Engineer: A tyrosine stands out from one helix of this site, between an aspartate and a lysine. The target is a nucleotide-binding universal stress protein of the UspA family, from Desulfuromonadales.

Its sequence is: MLPKIKTILYATGMGAGAPHVYRYALEMAKQHDAKIIAVSALEKLSPFAQNLIAAHIPESTQNQIHDDAHEYAKEKLQERISLLCSKESGGDTQAAERLSEIRIEDGAPATVVLEVAKEIGADLIIMGSHRHTVIGDAMLGTTTHKVLHSTDIPVLVVRIPDGFHEEGF

The starting 65-residue minibinder is: MTEEEFDKEAKKFIHELVDAIFDGDDEEIERISEEYSKNHPEDWKNFEAVMKYIVMTVKKSVKSL

In silico complex, binder last:
Amino acid sequence: MLPKIKTILYATGMGAGAPHVYRYALEMAKQHDAKIIAVSALEKLSPFAQNLIAAHIPESTQNQIHDDAHEYAKEKLQERISLLCSKESGGDTQAAERLSEIRIEDGAPATVVLEVAKEIGADLIIMGSHRHTVIGDAMLGTTTHKVLHSTDIPVLVVRIPDGFHEEGF
Amino acid sequence: MTEEEFDKEAKKFIHELVDAIFDGDDEEIERISEEYSKNHPEDWKNFEAVMKYIVMTVKKSVKSL
């Protein structure tokens, strides 16, 4: 029996190549009549940064500033991903319906992708990667490398050409 | 400056920095950081460094995927 793809995890930040990667998620979802769950990660401050805040800012202000900044960043990230996804149809009248959910999770990007993929029972993970120079020989970004090393779920890596630019991103 | 006034100004600067990050406007990030330093020198001396760490963490998250 061939594998069935019904739940696609689209992992995205706000890099210039995000629309390019999402177009592949839409095409795969169309081909398989699958739903897309978009995920992004917002890292928490390092212990070093938290210690600097604690040493230099009043405790009452620390909590309010940190929580407000984090919540505001989540709201902006949600808005930008929603806008990205809403602009893409590719001639598919059902494109908007294929996006089931946008999730912004706290944590390291690779950890977030792996945990959400398991939680939702993803059949396919779609994520981008920038082509690196020959000197670096880093064909994959650190996040993509970590995901590929740590999951049994198929991963579609969409390479983003160097210098790629999408208006509005 | 009262604690309430301090909190309001801090939120304003943080929101401006976050907006500039999502707009990809590195010049605006620097302008906001410099304005903050000039407007709040003693009460905020090390706050700029902390805010830059917050900003860089958000920027890293946005670009890492």

Analyst: The structures and binding effects are all predictions, and may be mistaken. Each mutant is made from, and compared with, the best design so far: the template.

Engineer: Is binding diminished in the binder's H15A mutant?

Analyst: Yes, predicted binding is greatly diminished. In helix 1, H15 hydrogen-bonds to target D68 and rests against that tyrosine, Y72. Alanine can replace neither interaction, a likely cause, though the mutant has no reliable pose to inspect. The template stays.

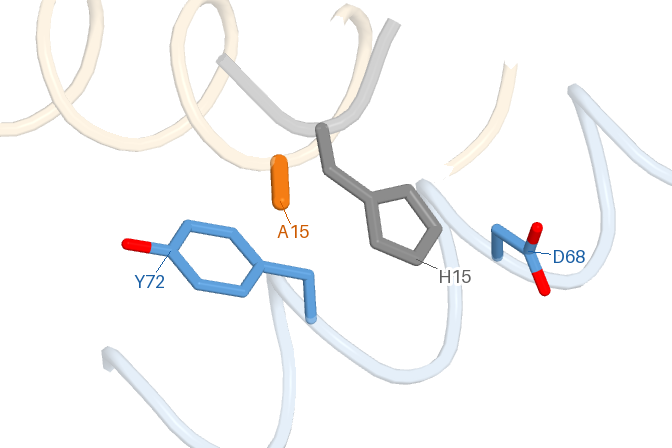
H15A beside target D68 and Y72, with the old side chain gray, the new one orange and target residues blue. Dashes in these pictures mark polar contacts in a single prediction; the text counts only contacts that most of the models share.

Engineer: True or false: N46S changes binding very little.

Analyst: True, as modelled. N46, in helix 3, lies against target H56, which the shorter serine only grazes. A new salt bridge from binder K11 to target D68 may compensate. The change is not kept.

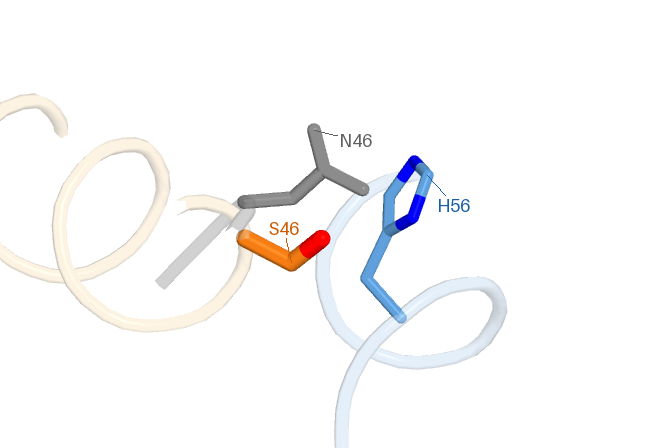
N46S beside target H56.

Engineer: Might the mutant with V18I and Y53L be expected to bind more poorly?

Analyst: No; it is expected to bind far better, and becomes the template. In helix 1, isoleucine keeps valine's contacts with target Y72 and A73 and also reaches A69. In helix 3, position 53 trades target A49 for I53, while binder I54 gains target H66. A snugger nonpolar fit is plausible, but neither change can be credited alone.

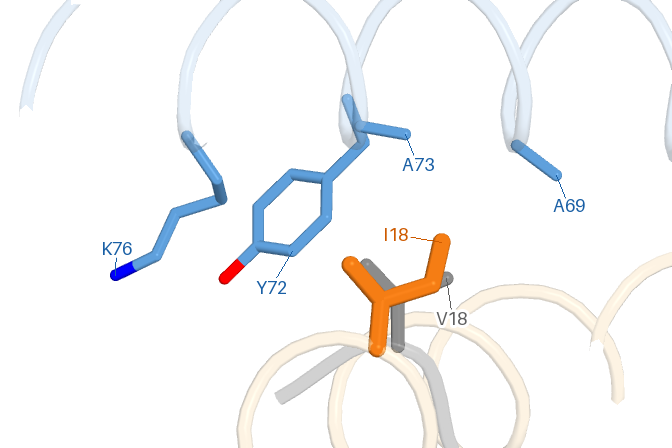
V18I with target A69, Y72, A73 and K76.

Engineer: Is the mutant with H15Y and T57K a poorer binder than the template?

Analyst: Yes, far poorer by prediction, so it is dropped. In the template, H15 engages target D68 and Y72, and T57 in helix 3 touches target E43. The mutant cannot be placed with confidence. Tyrosine may be too large for histidine's spot, but the lysine could also be responsible.

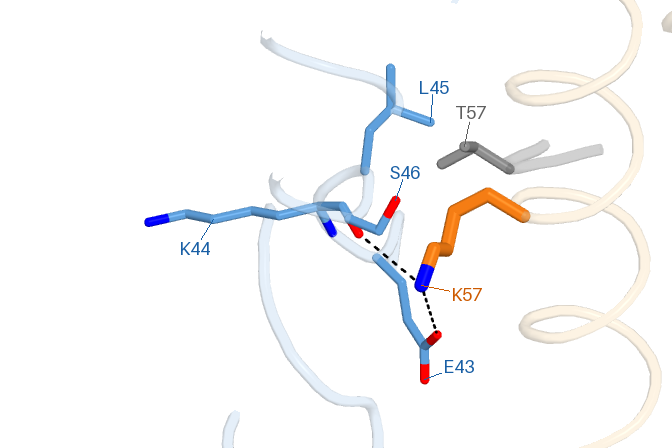
T57K with target E43, K44, L45 and S46.

Engineer: Is binding enhanced by I18V with L65Q?

Analyst: No, computed binding falls sharply, and the template stands. Valine gives up target A69. The binder's terminal L65 sits against target T12, S40 and P109; glutamine stays there and hydrogen-bonds to target S40 and the A41 backbone, while binder S64 loses target P109 and T143. Those bonds may not repay stripping water from an amide, though the two changes are not separated.

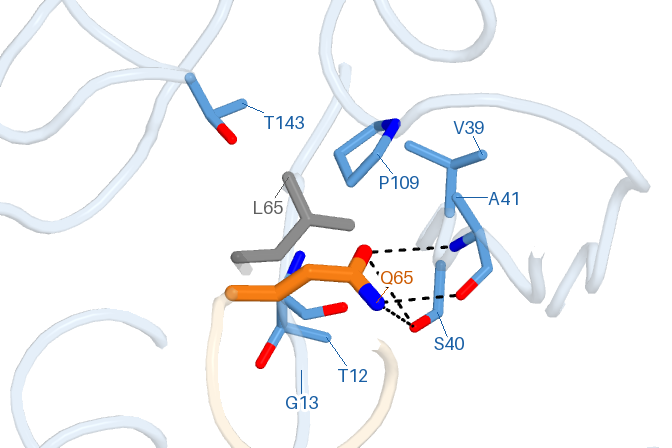
L65Q with target residues including T12, S40, A41 and P109.

Engineer: Does K11Y weaken or strengthen the binder's grip?

Analyst: It greatly weakens the predicted grip, so lysine stays. K11, in helix 1, lies against target D68, where a positive charge suits the acid. Tyrosine brings a rigid, neutral ring, which may explain the loss, but no dependable pose shows it.

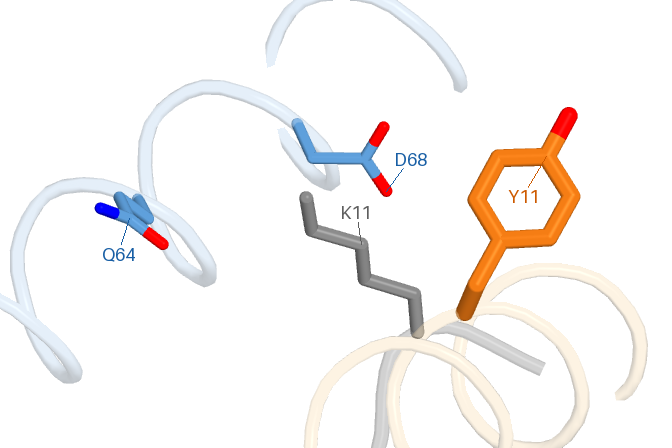
K11Y laid onto the template's pose, with target Q64 and D68.

Engineer: Is binding diminished with F6W and V58A?

Analyst: Yes, heavily, in the prediction; neither is kept. Position 6 in helix 1 shifts from target T61 to I57. In helix 3, V58 touches target A73, whereas alanine finds no lasting partner, and binder I54 loses target H66. A gap, an oversized ring or both could be the cause.

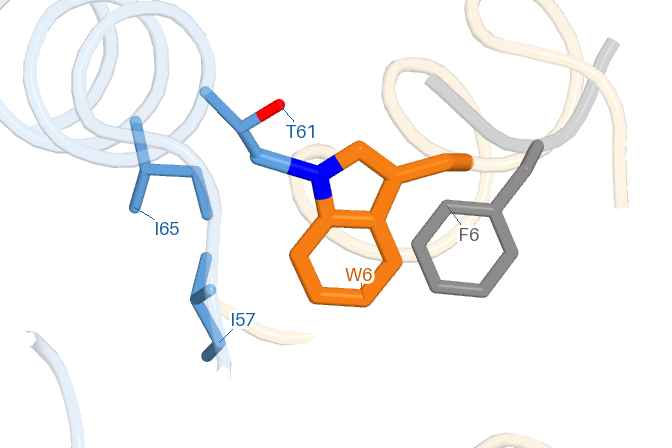
F6W with target I57, T61 and I65.

Engineer: True or false: F22L with N46R changes binding very little.

Analyst: False; predicted binding improves, and this becomes the template. In helix 1, leucine retains target K76, L77 and R80, but loses phenylalanine's contact with M14 and the backbone hydrogen bond to R80. Position 46 only brushes target H56 and I57, before and after. Binder V50 trades target I53 and I57 for I65. These contacts do not readily explain the gain.

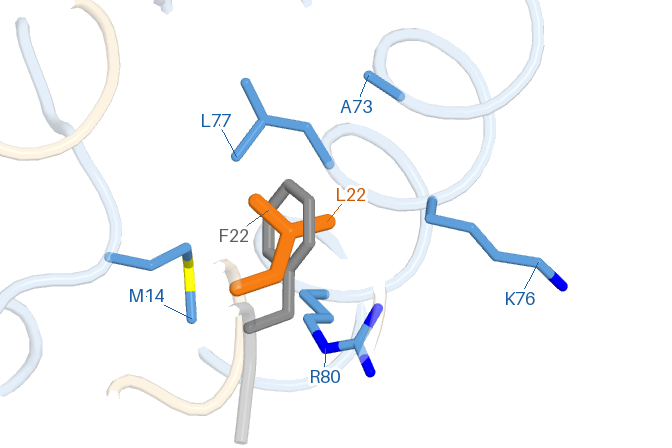
F22L with target M14, A73, K76, L77 and R80.

Engineer: Might H15Q with L65Q bind more poorly?

Analyst: Yes, much poorer binding is expected, and the template holds. H15 lies against target Y72, and L65 against target T12, S40 and P109; the mutant has no trustworthy pose. Flexible amides may substitute badly for a ring and a nonpolar side chain.

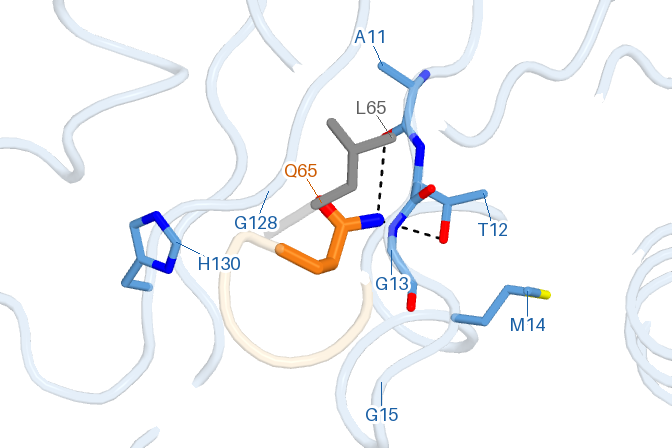
L65Q with target residues including T12, G13, M14 and H130.

Engineer: Is the mutant with H15N and T57K a poorer binder?

Analyst: Yes, it is predicted to be far poorer, and is set aside. Asparagine removes the ring that meets target Y72, while lysine lengthens a residue that only skims target E43, L45 and H66. The new contacts are too uncertain to read. Losing histidine is a reasonable suspect, given H15A.

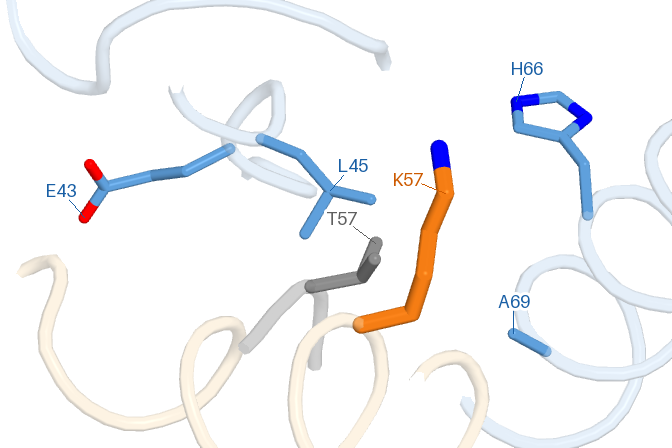
T57K with target E43, L45, H66 and A69.

Engineer: Is binding enhanced by D7L?

Analyst: Yes, modelled binding is enhanced, and L7 joins the template. In helix 1, aspartate hardly reaches target T61, whereas leucine settles against target Q64. Nearby, binder E3 gains target P58 and a hydrogen bond to T61, and binder F6 gains target I57. Replacing a charge with a nonpolar surface probably helps seat this end of the helix.

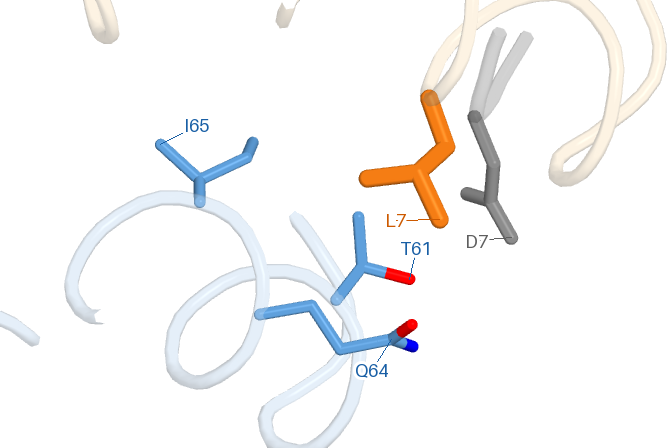
D7L with target T61, Q64 and I65.

Engineer: Do D25T and R46V together weaken or strengthen the grip?

Analyst: They weaken the computed grip severely and are discarded. Loop position 25 has no stable target contact either way. Position 46 moves from target I57 to H56, and binder E3 and F6 lose packing, which may outweigh new contacts from binder V50 and M51.

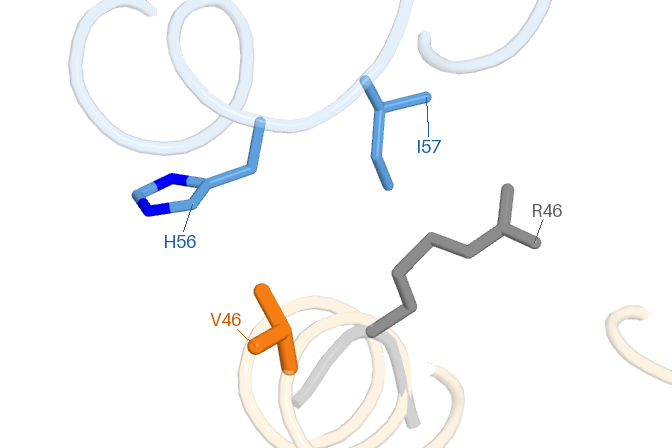
R46V with target H56 and I57.

Engineer: Is binding diminished in the R46S mutant?

Analyst: Yes, predicted binding is diminished, so arginine stays. Serine still touches target I57, but binder E3 loses target P58, and binder F6 and A10 lose target I65. Helix 3 gains some contacts, so the cost may lie in how helix 1 sits.

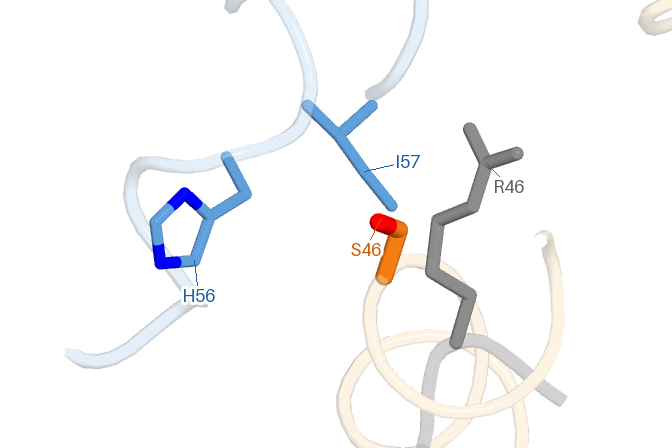
R46S with target H56 and I57.

Engineer: True or false: D25L changes binding very little.

Analyst: True, by prediction, and the template is unchanged. Neither side chain holds on to the target from this loop. Gains elsewhere, including a salt bridge from binder D19 to target R80, may balance lost packing on target I57 and I65.

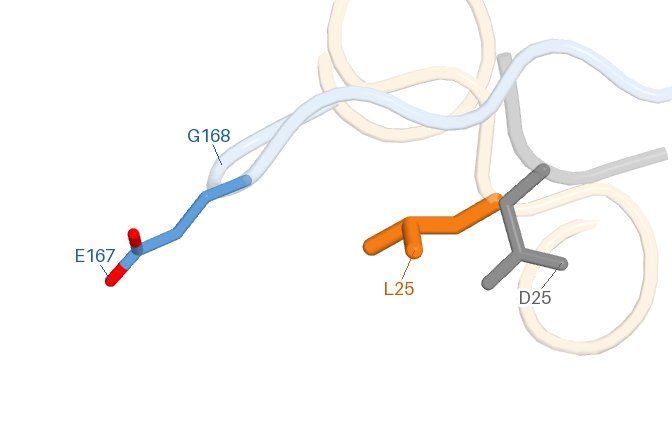
D25L with target E167 and G168.

Engineer: Might R46V alone bind more poorly?

Analyst: Yes, poorer binding is expected, and it is not adopted. Valine again swaps target I57 for H56, and helix 1 loses contacts with target P58 and I65. As with serine, this suggests that arginine supports the neighbouring helix indirectly.

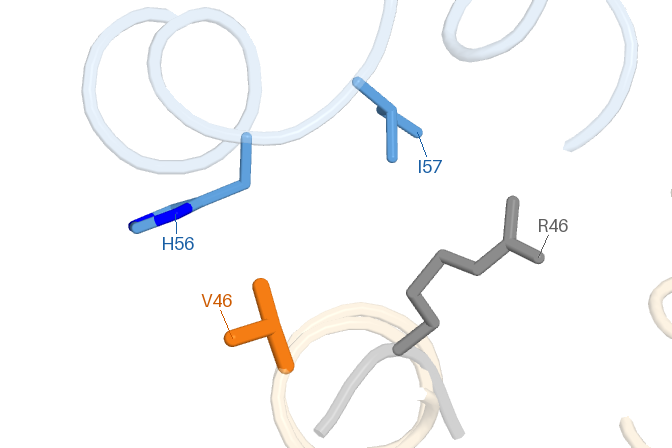
R46V beside target H56 and I57.

Engineer: Is the mutant with D25S and K63H a poorer binder than the template?

Analyst: No, it is modelled as about equivalent, and the template stays. Position 25 still has no steady partner. K63, in helix 3, only grazes target H130, and histidine makes no lasting contact, so there is apparently little to lose.

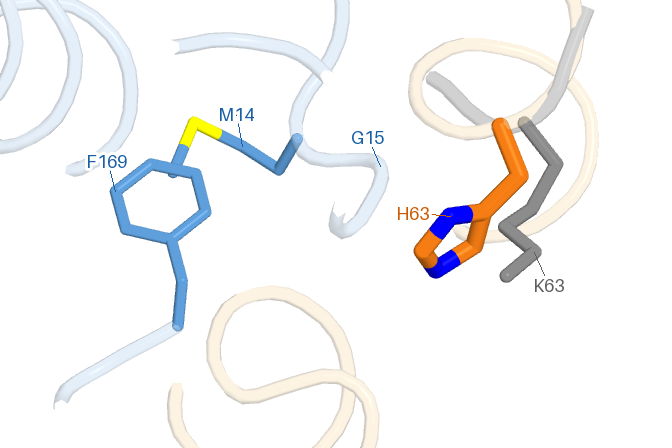
K63H with target M14, G15 and F169.

Engineer: Which design is best overall?

Analyst: The one carrying D7L, V18I, F22L, N46R and Y53L. It is predicted to bind far better than the start, with a confidently modelled interface.

Its sequence is: MTEEEFLKEAKKFIHELIDAILDGDDEEIERISEEYSKNHPEDWKRFEAVMKLIVMTVKKSVKSL

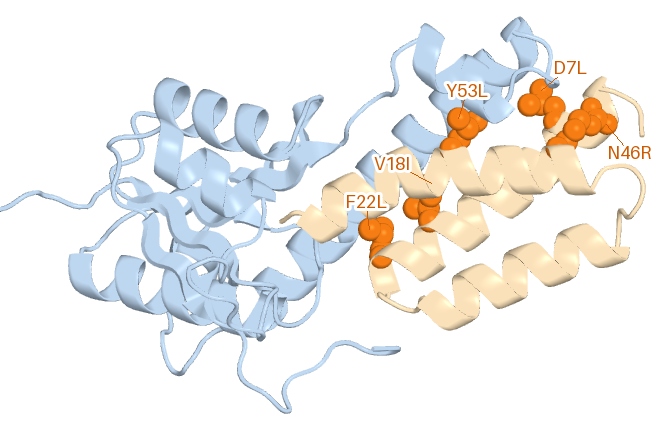
The whole final complex, with the target pale blue, the binder pale orange and side chains that differ from the start as orange spheres.

Engineer: What does this target want from a binder?

Analyst: The predictions favor a largely nonpolar helix face along the target's helix from T61 to R80. On the binder, that means F6 and L7 near target T61 and Q64, I18 over target A69, Y72 and A73, and L22 against target L77. Between them, they favor two polar residues: K11 beside target D68, and H15 spanning target D68 and Y72.

On the binder's helix 3 and tail, they favor arginine at 46 by target I57, with nonpolar L53, V58 and L65 meeting target I53, A73 and P109 respectively. The preferences at 6, 18, 22, 53, 58 and 65 rest on paired changes and are less certain. Positions 25 and 63 appear to offer little.

They argue against replacing H15, putting tyrosine at 11 or shortening R46 and, more tentatively, against tryptophan at 6, lysine at 57, alanine at 58 and glutamine at 65, even where it adds hydrogen bonds.